# Side-chain substitutions in a minibinder against Pcc1

The starting design is a 64-residue minibinder that sits along a strand and an adjacent helix of the transcription factor Pcc1 from leotiomyceta.

Target sequence: MAATQPSATEFPCTLTISLPLPSHRLASSALRALEVDAELSPHVRRSFALKNPSPEDQDKGGDEGKTVLETTYKATTNRMLRVAVNGFMESLGVVLGVMEELDVNVLKESNE

Starting binder: DFTREVLAQWKIEMRITKRDLKDMARMLRSWFKRHGAEAFVYDNDDVDDDDAMKSYTITARPIQ

Predicted complex (target, then binder):
Amino acid sequence: MAATQPSATEFPCTLTISLPLPSHRLASSALRALEVDAELSPHVRRSFALKNPSPEDQDKGGDEGKTVLETTYKATTNRMLRVAVNGFMESLGVVLGVMEELDVNVLKESNE
Amino acid sequence: DFTREVLAQWKIEMRITKRDLKDMARMLRSWFKRHGAEAFVYDNDDVDDDDAMKSYTITARPIQ
């Protein structure tokens, strides 16, 4: 087994999920809920970003247009990527289910 | 159908080998199916080498 320096480790396997949500409030809430599931493996890196759905609006100062939750995983191997993404998808399913049960009637009423 | 509408606009982009795409896609298709969607896989690079790192896109559409 070769000794591997973590700072020199390459992360060639990547996956990015772009998830548009109905509002900045929901996107921000999803981000906060998902970021508590720390990915601390030295083989995986994760990052989140809130983005506007239109590239033309990315320079706007207000946060209300940032409705896309972008999640990026980078991993040293395809197996590590798959394991990390599987866990993320299960957590995401829970978050979406909670939002659906808590917000569905509010969203319908606010869309008057 | 909050979840259904959210999933219809979903986009997943990845760089992995074709050899490993099968297991990743199976996992993602299973997840989407449990949430009422079907996943579609697109090979962005048209490179026929199972061990090359390639770009793939996955999108979903509601089954109903």

All structures and binding effects here are inferred by computation, not observed in experiments.

The binder's first strand pairs with the target's: K11, E13 and R15 make backbone hydrogen bonds to target S18, T16 and T14. Between them, binder I12 and M14 rest on target L15. The binder's second helix lays M24, M27, L28 and W31 along the target helix from L81 to G93, flanked by salt bridges from binder D23 and R34 to target R82 and E90. Its first helix covers target L19 through P22 and reaches E100.

Each trial modifies the working design, meaning the best variant so far.

## Trial 1: F2W/M27K

Binder F2, in the first helix, lies against target P22, M99 and E100, while M27 touches target V85 and N86. F2W/M27K versus the working design: weaker predicted binding, so neither is kept.

W2 retains the same partners, but K27 only grazes N86. A charge beside nonpolar V85 is the likelier problem, though the two substitutions are not tested separately.

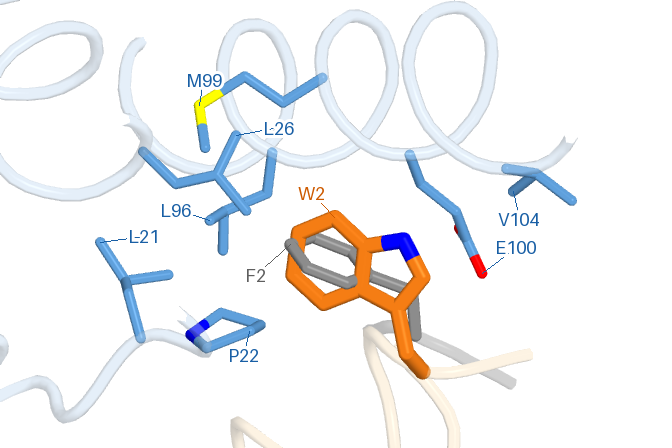
F2W near target P22, M99 and E100, with the old side chain gray, the new one orange and target residues blue. In every panel, a dashed line is a polar contact in that particular model; some don't hold up in repeat predictions, and the text doesn't count them.

## Trial 2: E13Y/R15K

Binder E13 and R15 pair with target T16 and T14 along the strand. Incorporating E13Y/R15K is predicted to leave affinity about the same, and the starting design stays.

Both hydrogen bonds survive. They use backbone atoms, which probably explains why the side chains matter little.

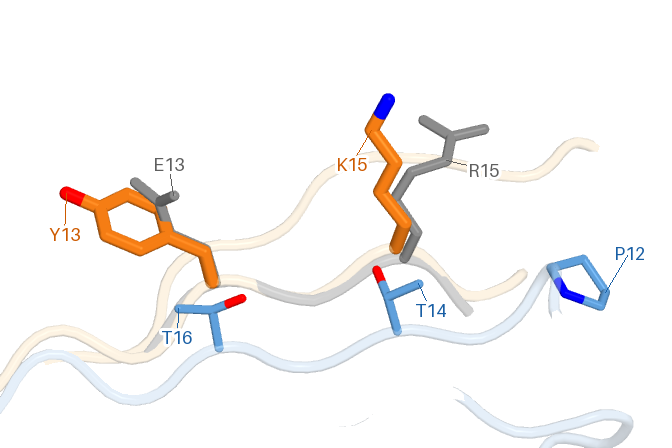
E13Y/R15K beside target P12, T14 and T16.

## Trial 3: L28Y

Binder L28, in the second helix, touches target M89. Under L28Y, predicted affinity moves downward, so leucine stays.

Tyrosine reaches target L15 and V85 as well as M89, but binder M24 loses L15 and M27 loses V85. The ring may crowd its neighbours, or its hydroxyl may be poorly satisfied in this nonpolar patch.

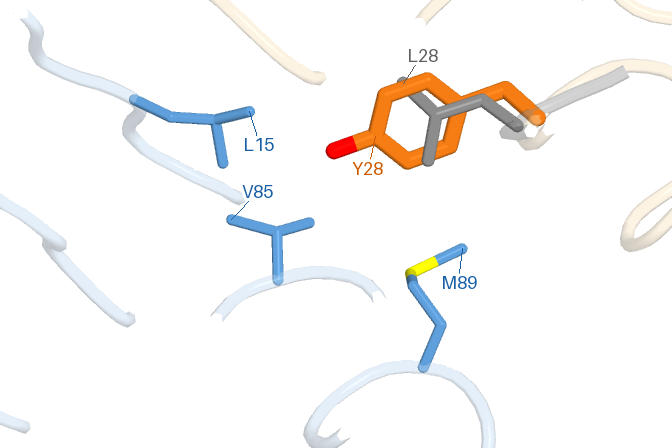
L28Y among target L15, V85 and M89.

## Trial 4: T17K/K54A

Binder T17, on the first strand, just brushes target N78, and K54, on the third, has no consistent target contact. Adding T17K/K54A is expected to make binding tighter, and both enter the working design.

Neither new residue holds a steady contact with the target. Binder F2 and I16 actually lose their packing with target M99 and N78, respectively, and D20 loses its hydrogen bond to N78. The contacts do not explain the gain, and neither substitution can be credited alone.

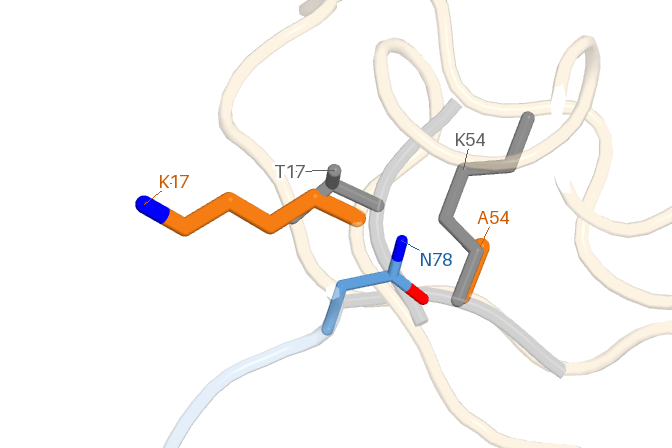
T17K/K54A, shown with target N78.

## Trial 5: D1R/D20L

Binder D1 sits near the like charge of target E100, and D20, in the second helix, rests against target N78. D1R/D20L versus the working design: far weaker in the prediction, so both are dropped.

R1 hardly reaches E100, while L20 still contacts N78. Binder I16 regains N78, and M24 loses target L15. Leucine may suit this polar spot poorly, or arginine may be unfavourable at the positive end of the first helix's dipole, but the contacts leave the size of the loss unexplained.

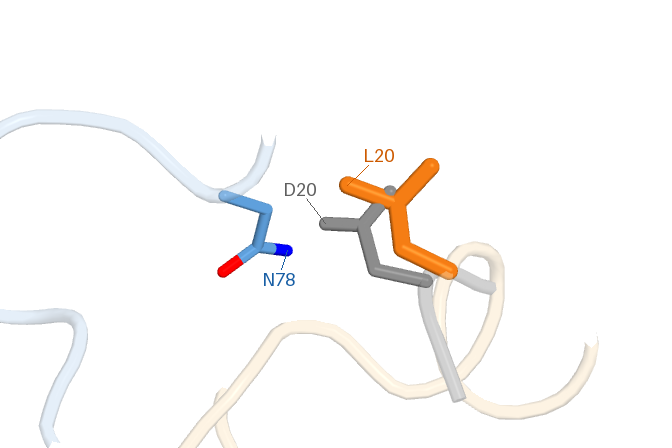
D20L next to target N78.

## Trial 6: Q9F

Binder Q9 ends the first helix against target P20. Incorporating Q9F should not appreciably alter computed affinity, so Q9 remains.

Phenylalanine touches the same proline and nothing more. Aromatic rings often stack well on proline, but here that apparently offers no advantage.

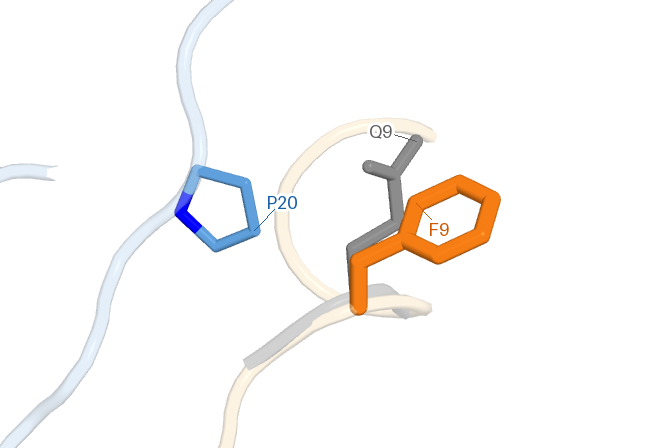
Q9F beside target P20.

## Trial 7: I16L

Binder I16, on the first strand, now only skims target C13, T14, N78 and L81. Under I16L, predicted affinity hardly moves, and the working design stands.

Leucine loosely touches three of these, omitting T14, and binder F2 regains target M99. So light a contact probably cannot distinguish the two isomers.

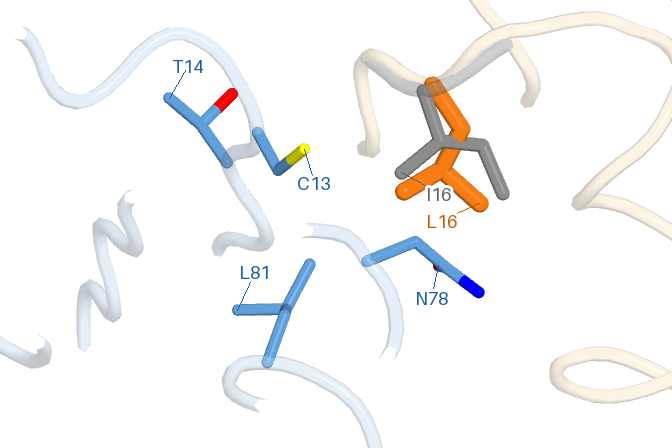
I16L near target C13, T14, N78 and L81.

## Trial 8: R15K/M27L

Binder R15 bonds to the backbone of target T14, and M27 lies over target V85 and N86. Adding R15K/M27L should make little difference to modelled binding, so the pair is not carried forward.

K15 preserves the strand pairing. L27 contacts target R82 and N86, while binder M24 picks up V85. That valine thus keeps a nonpolar partner, which may be why the change is tolerated.

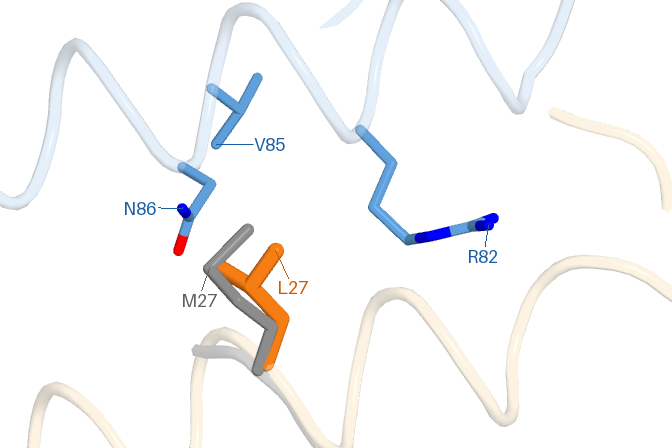
M27L against target R82, V85 and N86.

## Trial 9: I12V/R15L

Binder I12 nestles against target L15 and I17, and R15 pairs with target T14. I12V/R15L versus the working design: predicted to be roughly equivalent, and not adopted.

Valine keeps both partners despite having one carbon fewer, the backbone bond at position 15 persists, and binder F2 regains target M99. A smaller branched hydrophobic residue seems sufficient at position 12.

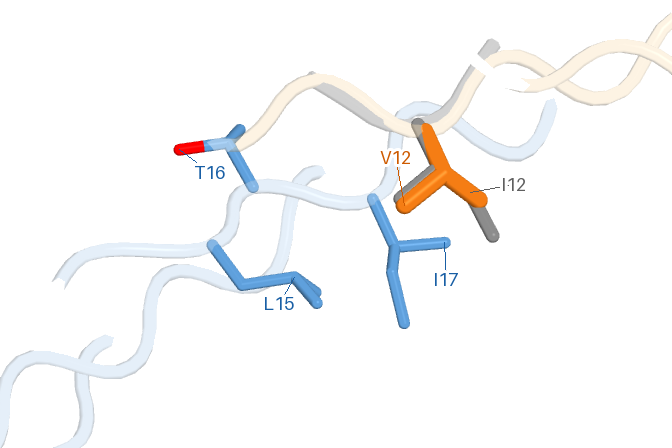
I12V alongside target L15, T16 and I17.

## Trial 10: I12N

The same binder isoleucine, which covers target L15 and I17, now becomes asparagine. Incorporating I12N is predicted to reduce affinity sharply, so I12 stays.

The variant cannot be placed reliably on the target, leaving no new contacts to interpret. Since valine is tolerated, polarity is a likelier cause than size: an amide would give up water here without finding good hydrogen-bond partners.

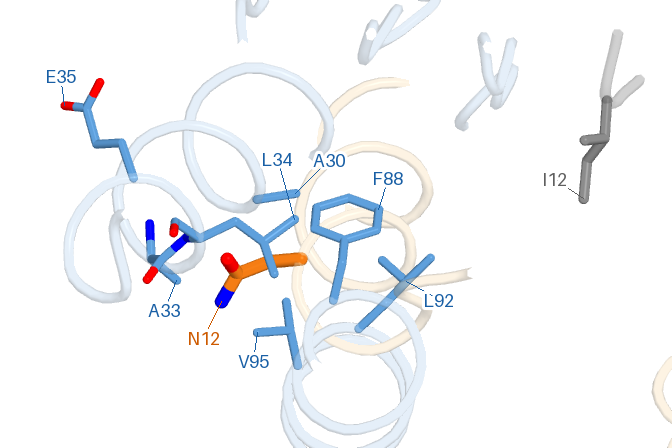
I12N laid onto the earlier design's pose, with target residues including L34, F88 and L92.

## Trial 11: I16S/M27Q

Binder I16 loosely borders target C13, T14, N78 and L81, while M27 covers target V85 and N86. Under I16S/M27Q, computed affinity moves downward, and the pair is discarded.

Serine hydrogen-bonds to N78, but glutamine only grazes target R82. Binder M24 loses target L15 and R82, and W31 loses its hydrogen bond to the M89 backbone. New first-helix contacts with target L96 and L107 evidently do not compensate. As with M27K, a polar residue at position 27 may loosen the second helix's fit, although I16S could contribute.

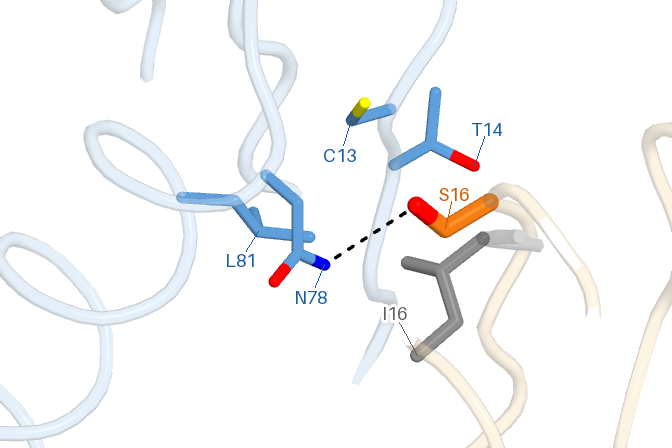
I16S near target C13, T14, N78 and L81.

## Trial 12: E13Q/D20N

Binder E13 pairs with target T16, and D20 touches target N78. Both acids become amides. Adding E13Q/D20N is expected to leave binding much the same, so the working design is unchanged.

Both contacts persist, suggesting that neither negative charge is essential. Losing the charge of D20 is therefore unlikely to explain trial 5 by itself.

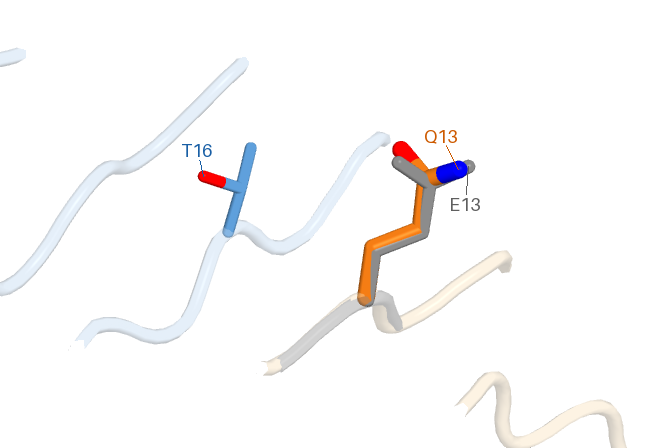
E13Q opposite target T16.

## Trial 13: T3L

Binder T3, in the first helix, hydrogen-bonds to target E100. T3L versus the working design: about equal in predicted affinity, so threonine stays.

Leucine gives up the hydrogen bond and leans on target L96 instead, plausibly an even trade.

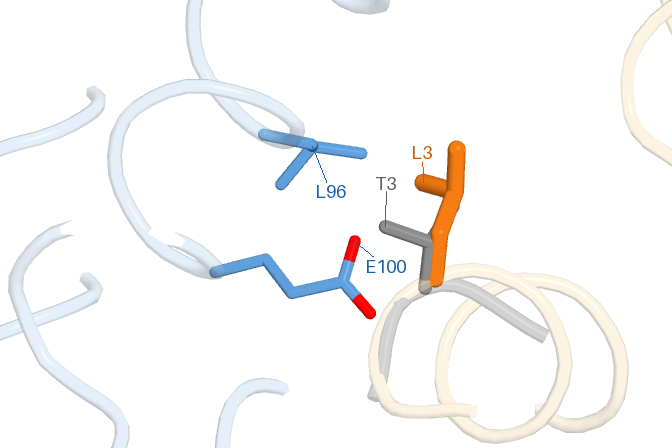
T3L with target L96 and E100.

## Trial 14: M14L/L28F

Binder M14 contacts target L15 from the strand, and L28 meets target M89 from the helix. Incorporating M14L/L28F is predicted to have little effect on affinity, and neither is retained.

L14 keeps its partner. F28 reaches target L15, V85 and M89, as tyrosine did, and binder F2 regains target M99. Binder M24 again loses L15, so that loss alone seems harmless. The comparison points to tyrosine's hydroxyl, or its disturbance of M27, as the liability in trial 3, though the variants also differ elsewhere.

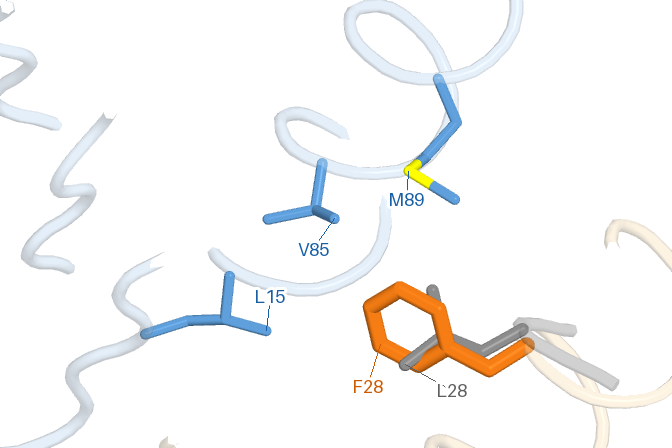
L28F among target L15, V85 and M89.

## Trial 15: E13T

Binder E13, paired with target T16, becomes threonine, a residue that favours strands. Under E13T, modelled affinity stays about level, and E13 remains.

The backbone bond holds, as it does with tyrosine and glutamine, again suggesting a permissive position.

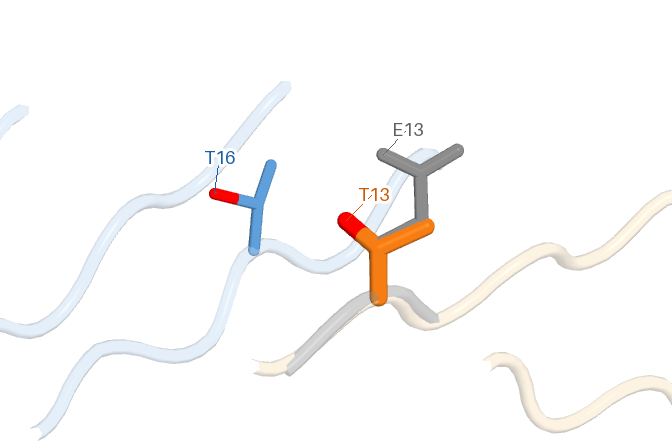
E13T opposite target T16.

## Trial 16: W10M

Binder W10, in the loop before the first strand, contacts target I17, L19, M89 and L92. Adding W10M should make predicted binding tighter, and it joins the working design.

Methionine keeps only L19 and L92, but binder W31 now reaches L92 too, and F2 regains target M99. A slimmer, flexible side chain may let the surrounding residues settle more closely.

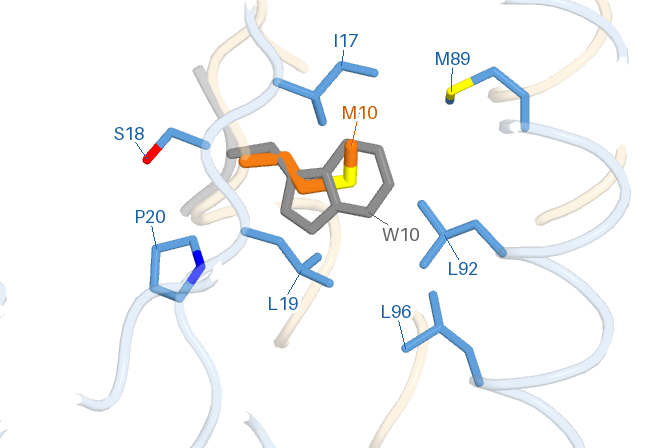
W10M near target I17, L19, M89 and L92.

## The final design and what Pcc1 wants

The best design in the series carries W10M/T17K/K54A. It is predicted to bind far better than the start, with a confidently modelled interface.

Final binder: DFTREVLAQMKIEMRIKKRDLKDMARMLRSWFKRHGAEAFVYDNDDVDDDDAMASYTITARPIQ

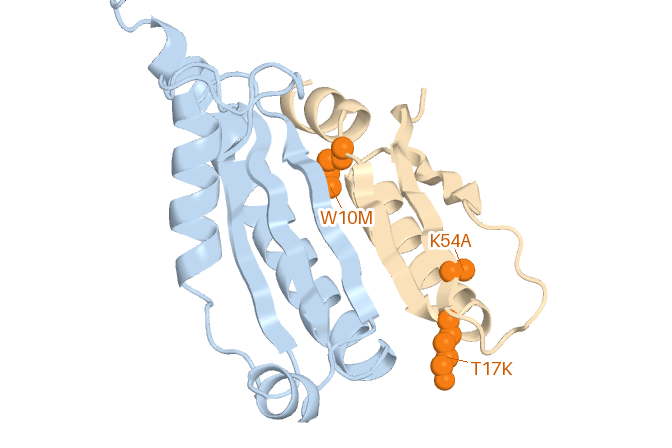
The final complex, with the target pale blue, the binder pale orange and the W10M/T17K/K54A side chains as orange spheres.

The predictions favour backbone pairing through binder positions 11, 13 and 15, next to a hydrophobic core. Side chains at 13 and 15 can vary, whereas position 12 wants a nonpolar residue such as isoleucine or valine against target L15 and I17. At position 10, methionine is preferred to tryptophan.

Along the target helix, the models favour methionine or leucine at binder position 27 and accept leucine or phenylalanine at 28. Binder M24, W31 and the R34 salt bridge also support the modelled interface, though they are never varied. Positions 3, 9, 14 and 16 tolerate the hydrophobic replacements tried, and K17 with A54 is favoured as a pair for unclear reasons.

The predictions argue most strongly against asparagine at 12 and the D1R/D20L combination. They also disfavour tyrosine at 28 and, on the evidence of paired substitutions only, lysine or glutamine at 27.